Replacements in a minibinder against a DUF4232 domain protein

The binder covers a patch of loops and short stretches of strand on a DUF4232 domain-containing protein from Streptomycetaceae. The patch includes an alanine- and proline-rich loop with exposed backbone, a neighboring turn flanked by tyrosine and isoleucine, and a few charged side chains. All structures and binding effects here are computed, not measured.

Target: MIPRTRTAALTAAALLAAATAVGATHSPQAAPLTPPCTAADLRLSLGQEEYAAGSIFIPVNFTNTSTRVCSLRGYPGVSVLDAGHQQIGSPATHSSSPTTTVTVDPGQTVSATIRTNNAAVAPDCRPLPDYIGIYPPASFQQVLLPYQLLICGAFETSPVQVAG

Starting binder, 91 residues: DEEELTIRISIDGDTLSVSVNGGDPEVVDLSEDRDSVRIDDDPYRVTVLVDGGRLAMQVTRDKDIVEMVKIDLADLRASGSELSITFRYKR

In silico complex, binder last:
Amino acid sequence: MIPRTRTAALTAAALLAAATAVGATHSPQAAPLTPPCTAADLRLSLGQEEYAAGSIFIPVNFTNTSTRVCSLRGYPGVSVLDAGHQQIGSPATHSSSPTTTVTVDPGQTVSATIRTNNAAVAPDCRPLPDYIGIYPPASFQQVLLPYQLLICGAFETSPVQVAG
Amino acid sequence: DEEELTIRISIDGDTLSVSVNGGDPEVVDLSEDRDSVRIDDDPYRVTVLVDGGRLAMQVTRDKDIVEMVKIDLADLRASGSELSITFRYKR
Repeated sequence: MIPRTRTAALTAAALLAAATAVGATHSPQAAPLTPPCTAADLRLSLGQEEYAAGSIFIPVNFTNTSTRVCSLRGYPGVSVLDAGHQQIGSPATHSSSPTTTVTVDPGQTVSATIRTNNAAVAPDCRPLPDYIGIYPPASFQQVLLPYQLLICGAFETSPVQVAG
Repeated sequence: DEEELTIRISIDGDTLSVSVNGGDPEVVDLSEDRDSVRIDDDPYRVTVLVDGGRLAMQVTRDKDIVEMVKIDLADLRASGSELSITFRYKR
């Protein structure tokens, strides 16, 4: 009967298991880690308000205006402030959406979404603010955007995600 | 077939008046720091908040926003103290 040991010797191509260990192990390698975006790398803006299911949704856009690829992960810190830059009420809570690390190419925009209720659904509204104050994820620098967002009931933000 | 929602806003001194489709006006005392009114014209609700010389108006139908308007009251006073807005919707 033909010995199958020759096919077992050809499964020395199972050296690919060792090769896979090379490719899959700790030591990669190698792709350089994408550095986190700093506040100086980013220009923030607000997108168009959208309305659904008794909620108001407002995108916060993070545009990489630097010349280097950088990354963002997690939730921005979001608050509303008066004309004297004093915080009105508590900061936005976090949605339960999973966080991911997003890579932001030069010129690319990624977004997080603010949610509040409309006044017909939640008539207990905060005093009208003069600014939205935003800390980009993992940043200690607050960016103020002039915008009078009426907060009624819920005040929540999503993590940063690829736009769209 | 269309529905019309006409909202009239006027200021006389410290009184802001809001009416919907020619109905009885609701009044806001502008000497207060903050005030709000709600006018129902089923299936629509007009909610007006005045705060610090600024007006935010939300029009809802079946509890979803169909219109959002923000007005600086100083601009309204400078432009004749009256504003009439007509929205048209399909049924």

Every replacement is in the binder, and each mutant is compared with the parent sequence, the best design up to that point.

1. Per the model, Thr47→Val with Met68→Ser moves binding upward. Val47 touches target Ala119 as threonine did, offering a methyl in place of a hydroxyl. Met68 lay against target Tyr51, whereas Ser68 only grazes it and Glu49. Binder Arg45 also gains contact with target Ala120. Neither replacement can be credited alone, and both carry forward.

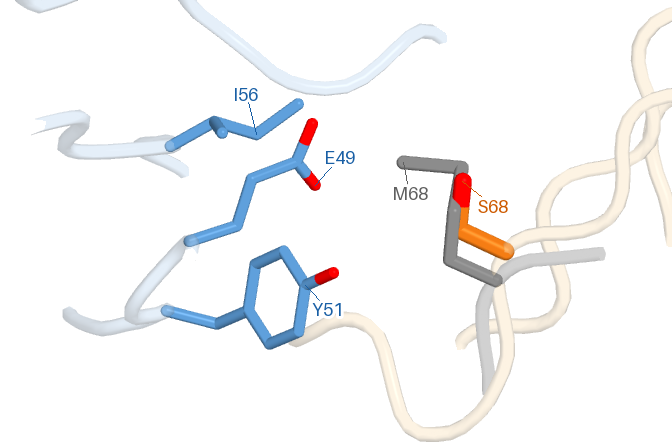
Met68→Ser near target Glu49, Tyr51 and Ile56, with the old side chain gray, the new one orange and target residues blue. Dashes in these pictures mark polar contacts in a single prediction; only those that persist from model to model count as bonds in the text.

2. Arg54→Lys with Lys70→Arg makes the binder a weaker predicted partner. Lys54 keeps the salt bridge to target Asp130 but loses arginine's hydrogen bonds to the Leu128 and Pro129 backbone. Arg70 still bonds to the target's Gln148 backbone and adds a salt bridge to Glu49, which may not make up for that loss. The parent stays.

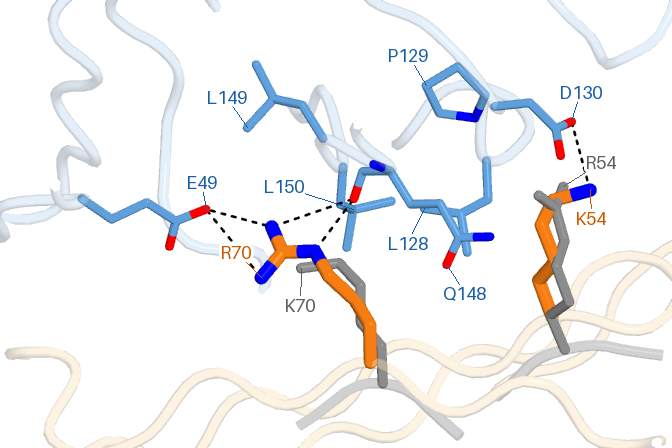
Arg54→Lys and Lys70→Arg with target Glu49, Leu128, Pro129, Asp130 and Gln148.

3. My read of the prediction for Ile65→Val is a probable loss in affinity. Both side chains sit against target Tyr51, Ile56 and Asn118. Valine is one carbon smaller and presumably fills that space less snugly, so isoleucine remains.

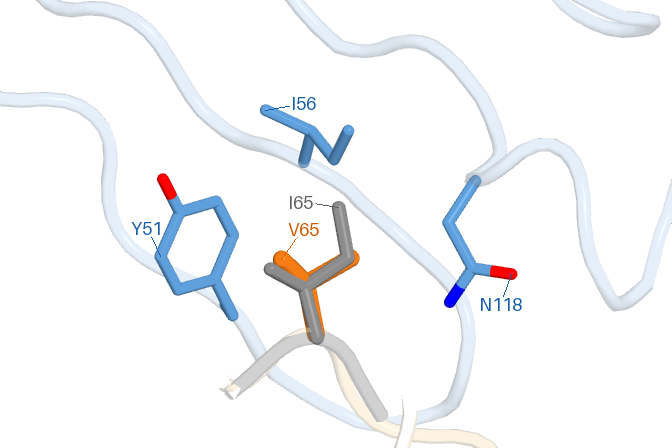
Ile65→Val beside target Tyr51, Ile56 and Asn118.

4. Calculations indicate that Gln58→Ala, Ser68→Pro and Lys70→Ala together strongly disfavor complex formation. The mutant cannot be placed reliably on the target. The alanines remove side chains that bonded to the target backbone, Gln58 at Ala119 and Lys70 at Gln148, and proline may distort binder strand 7. Their separate effects are unknown, and none is kept.

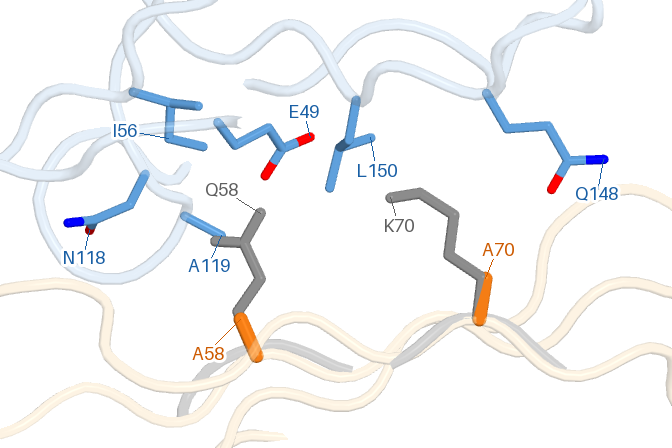
Gln58→Ala and Lys70→Ala, overlaid on the parent's pose, near target Asn118, Ala119 and Gln148.

5. The binder bearing Arg38→His and Asp51→Met is predicted to stick less well than the parent. Arg38 bonded to the target's Ala119 backbone, while histidine makes no lasting contact. Met51 rests against target Pro127 and Leu128 but gives up aspartate's hydrogen bond to the Leu128 backbone. Binder Arg54 also loses its bond to target Pro129. Both replacements are dropped.

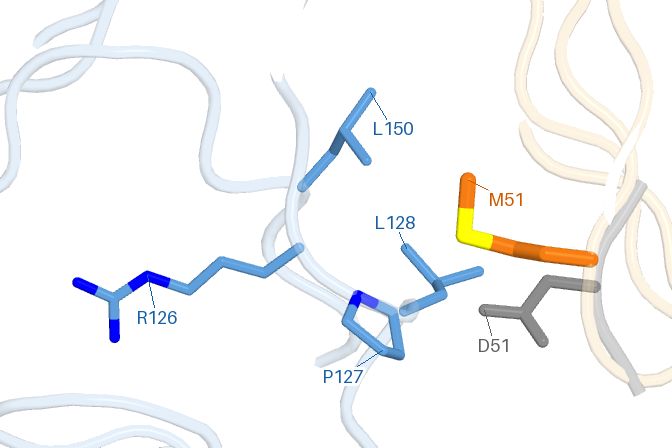
Asp51→Met beside target Arg126, Pro127 and Leu128.

6. With Arg45→Glu and Asp51→Glu, modelled binding moves downward. Arg45 lay against target Ala120 and bonded to its backbone; glutamate, unable to donate a hydrogen bond, hardly reaches it. The longer Glu51 keeps the bond to target Leu128 but now leans on Pro127. Either change could be responsible, and the parent stands.

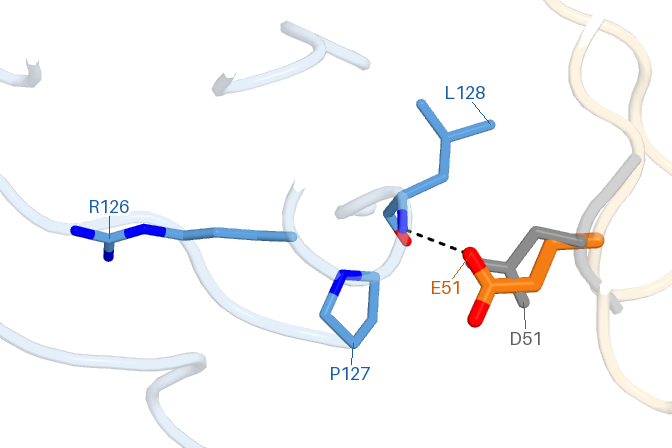
Asp51→Glu beside target Arg126, Pro127 and Leu128.

7. Asp64→Trp makes the binder bind worse in the model. Aspartate hydrogen-bonded to the backbone of target Ala53 and Gly54, whereas tryptophan lies across Tyr51, Ala52 and Ala53 without those bonds. A new backbone bond joins binder Lys63 to target Gly54, but this turn seems to prefer a small hydrogen-bond acceptor to a broad ring. Asp64 stays.

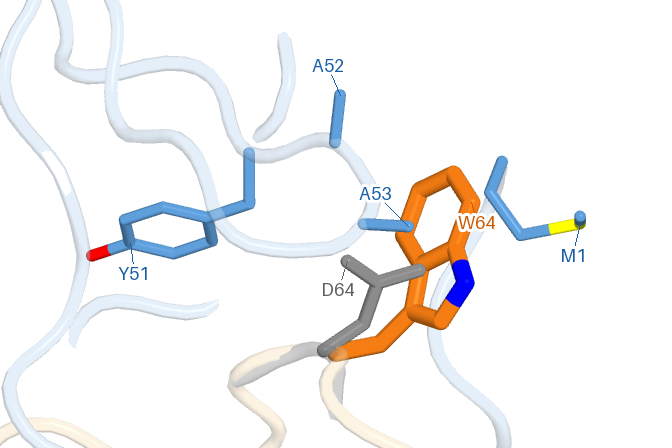
Asp64→Trp near target Tyr51, Ala52 and Ala53, with the old binder overlaid on the new pose.

8. I read Thr60→Val as a probable gain in computed affinity. Both residues contact target Ala120, and binder Val47 now reaches it too. Valine has nearly threonine's shape, so the benefit likely comes from setting a methyl against alanine instead of a hydroxyl. This mutant becomes the parent.

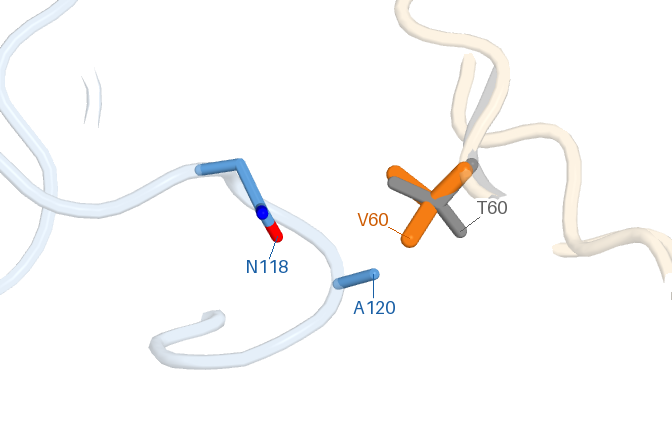
Thr60→Val beside target Asn118 and Ala120.

9. By calculation, Arg45→Lys, Val47→Phe and Val60→Phe together disfavor the complex. Lys45 and Phe47 both lose contact with target Ala120, while Phe60 spreads over Asn118, Ala119 and Ala120. Binder Asp64 also loses its bond to target Ala53. The rings may be too bulky here, though lysine could share the blame. None carries forward.

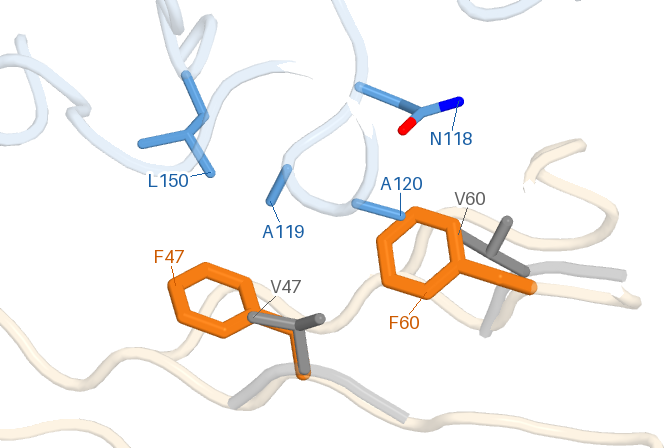
Val47→Phe and Val60→Phe near target Asn118, Ala119 and Ala120.

10. The binder bearing Lys63→Leu is expected to stick better than the parent. This loop position bonds through its own backbone to target Gly54 and Asn118 with either side chain. Neighboring binder Asp64 gains a bond to the target's Ala52 backbone, so leucine may help seat the loop, though the contacts explain little else. Leu63 is adopted.

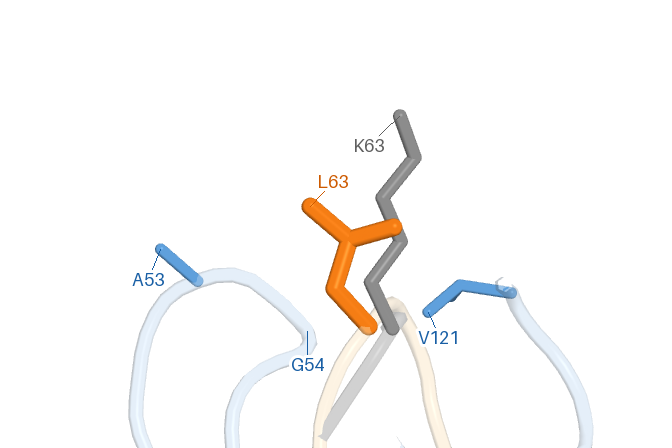
Lys63→Leu near target Ala53, Gly54 and Val121.

11. Per the model, binding falls after Arg38→Lys and Arg54→Lys. Arg38 bonded to the target backbone at Ala119 and Pro123, which lysine only brushes. Lys54 again keeps the salt bridge to target Asp130 and loses the Leu128 and Pro129 bonds. Charge is unchanged, suggesting that arginine's reach and branched hydrogen-bonding tip matter at one or both sites. The arginines stay.

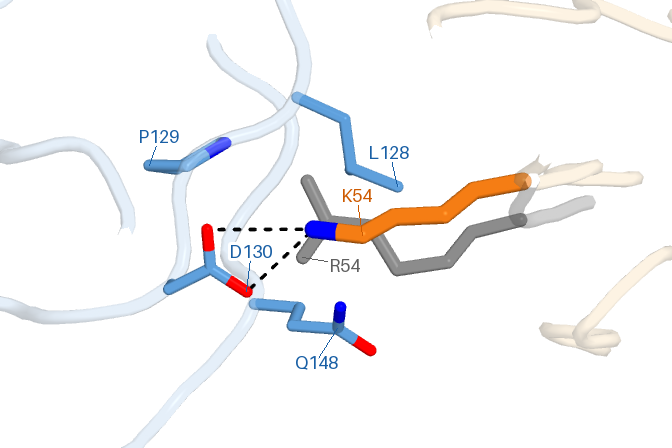
Arg54→Lys with target Leu128, Pro129, Asp130 and Gln148.

12. Ser10→Val, Val28→Ile and Phe87→Val together make the binder a stronger predicted partner. These positions, in binder strands 1, 3 and 8, make no sustained target contact before or after, and binder Arg34 stops touching target Pro127. The contacts do not explain the gain, which might arise within the binder's fold. All three carry forward.

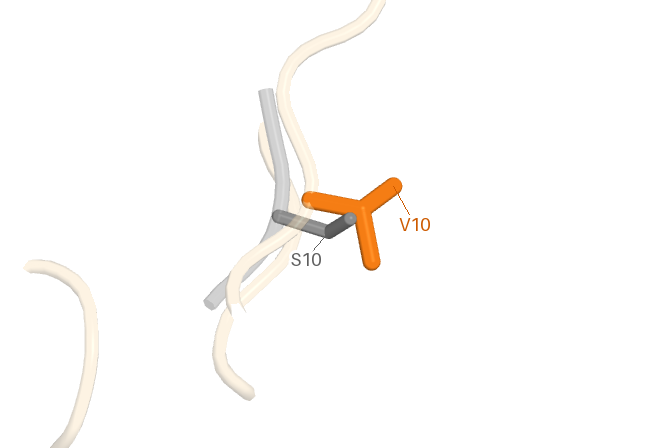
Ser10→Val, with no target residue near enough to draw.

13. My read of the model for Ile28→Val is probably no real difference in affinity. Neither residue engages the target. This reversal suggests that the previous gain came from binder position 10, 87 or both. The parent keeps Ile28.

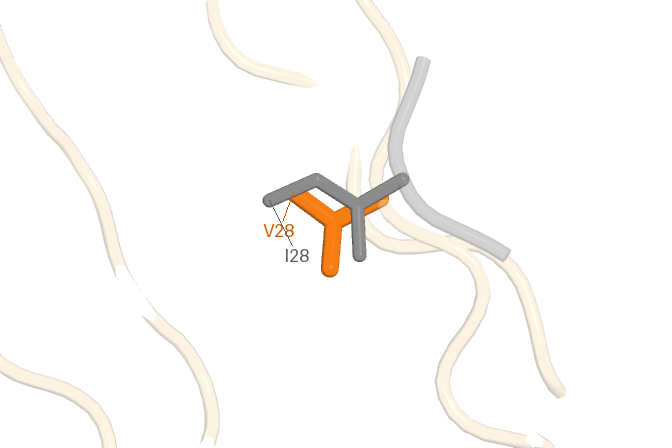
Ile28→Val, with no target residue near enough to draw.

14. Calculations indicate that Val60→His strongly disfavors complex formation. Histidine retains valine's contacts with target Asn118 and Ala120 and adds a bond to the Ala120 backbone. However, binder Arg45 loses its hold on that alanine, and binder Arg38 loses its bond to target Pro123. The larger, polar ring appears to disturb its neighbors, and Val60 remains.

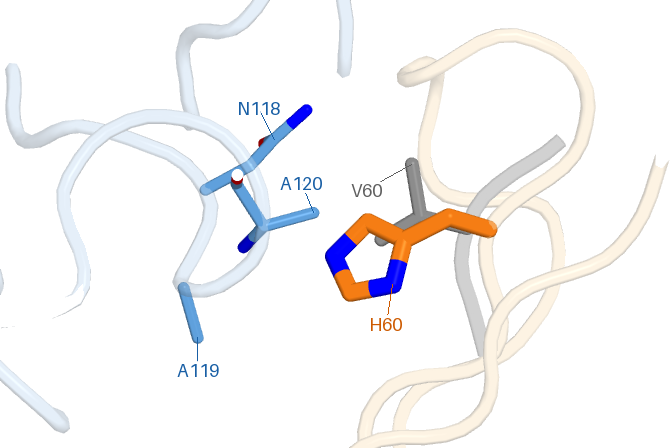
Val60→His beside target Asn118, Ala119 and Ala120.

15. The binder bearing Arg34→Glu, Gln58→Phe and Val60→Ile is predicted to stick far worse than the parent. No dependable binding arrangement emerges. Arg34 had bonded to the target backbone at Cys125 and Arg126, and Gln58 at Ala119. Glutamate and phenylalanine cannot donate such bonds, and isoleucine adds bulk where valine met target Ala120. The cause is not isolated, and all three are discarded.

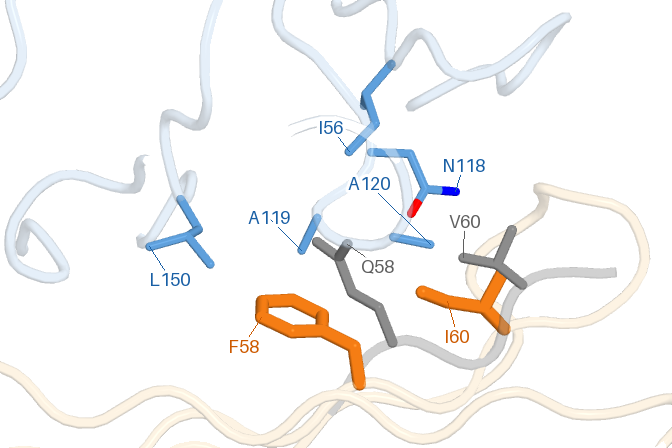
Gln58→Phe and Val60→Ile near target Ile56, Asn118, Ala119 and Ala120.

16. Modelled binding moves downward after Asp51→Asn. Asparagine preserves the hydrogen bond to target Leu128 but rests against Pro127 instead, and binder Arg34 loses its bond to target Arg126. Aspartate's charge, combined with its short reach, may help organize this region. Asp51 is retained.

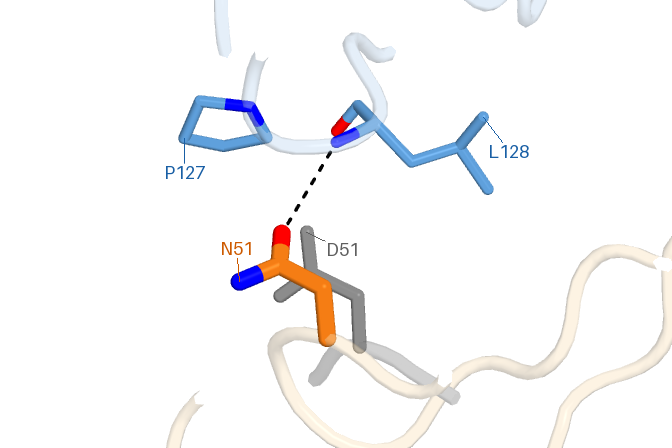
Asp51→Asn beside target Pro127 and Leu128.

17. Gly23→Glu, Asp51→Ser and Ile65→Val make the binder bind worse in prediction. Position 23 stays clear of the target, while Ser51 and Val65 keep their predecessors' contacts. Elsewhere, binder Arg34 and Asp64 lose bonds to target Arg126 and Gly54, respectively. Ile65→Val was unfavorable alone in an earlier parent and may contribute again. The parent is unchanged.

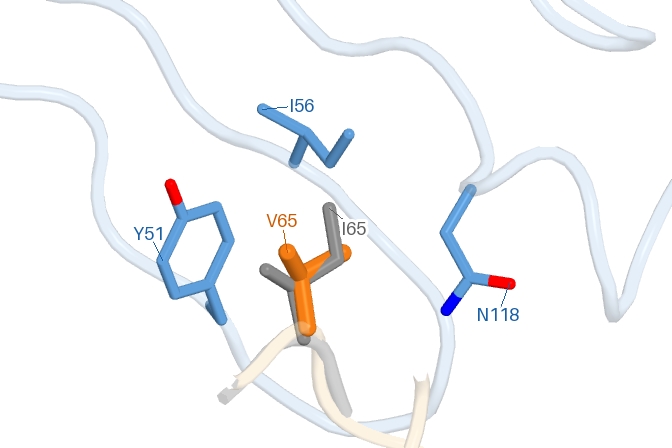
Ile65→Val with target Tyr51, Ile56 and Asn118.

18. I read Arg54→Met, Gln58→His and Leu63→Tyr as a probable large loss in computed affinity. The model finds no trustworthy placement. Methionine cannot reproduce Arg54's backbone bonds or its salt bridge to target Asp130. Histidine may miss Gln58's bond to target Ala119, and tyrosine enlarges the loop facing target Gly54. The effects cannot be separated, and none is kept.

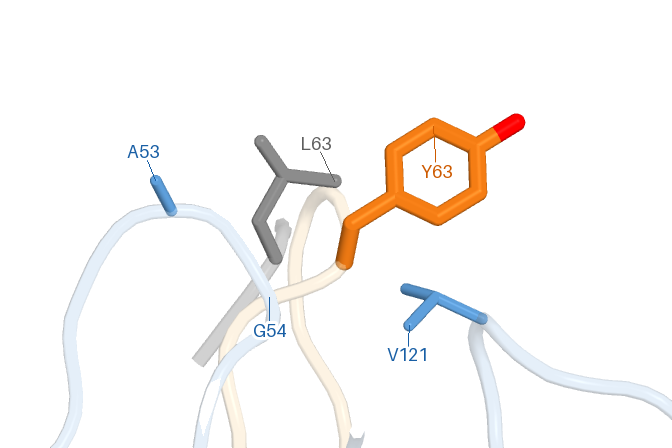
Leu63→Tyr, overlaid on the parent's pose, near target Ala53, Gly54 and Val121.

The best design overall is mutant 12, carrying Ser10→Val, Val28→Ile, Thr47→Val, Thr60→Val, Lys63→Leu, Met68→Ser and Phe87→Val. It is predicted to bind far better than the starting binder, with a confidently modelled interface.

Final binder: DEEELTIRIVIDGDTLSVSVNGGDPEVIDLSEDRDSVRIDDDPYRVVVLVDGGRLAMQVVRDLDIVESVKIDLADLRASGSELSITVRYKR

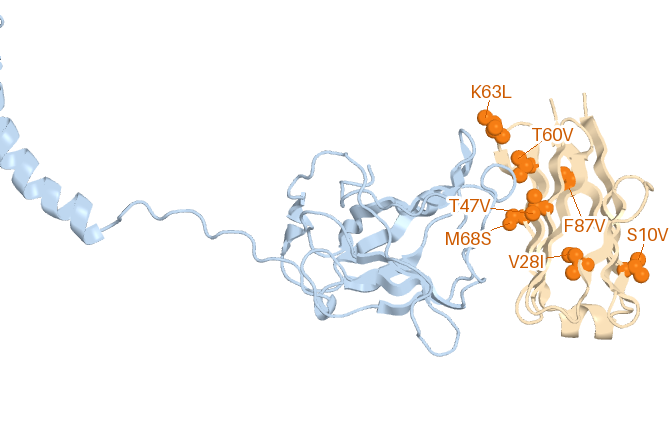
The final complex, with the target pale blue, the binder pale orange and side chains that differ from the start as orange spheres.

For this target, the predictions favor side chains that hydrogen-bond to its exposed backbone. Binder arginines 34, 38, 45 and 54 follow the target loop from Ala119 to Pro129, with Arg54 also pairing with Asp130. Binder Gln58 and Lys70 bond to target Ala119 and Gln148, respectively. These six were changed only in combinations, so their individual importance is inferred. Single replacements support aspartate at binder position 51, facing target Leu128, and at 64, facing the Ala52–Gly54 turn.

Among nonpolar residues, the predictions favor valine at binder position 60 against target Ala120, isoleucine at 65 against target Tyr51 and Ile56, and leucine over lysine at 63. Val47 and Ser68 are supported only as a pair. They argue against rings at 60 and 64, shortening Ile65, and, less directly, trading the interface arginines for lysine or acidic residues. An added contact is a poor bargain in these models when it costs existing bonds to the target backbone.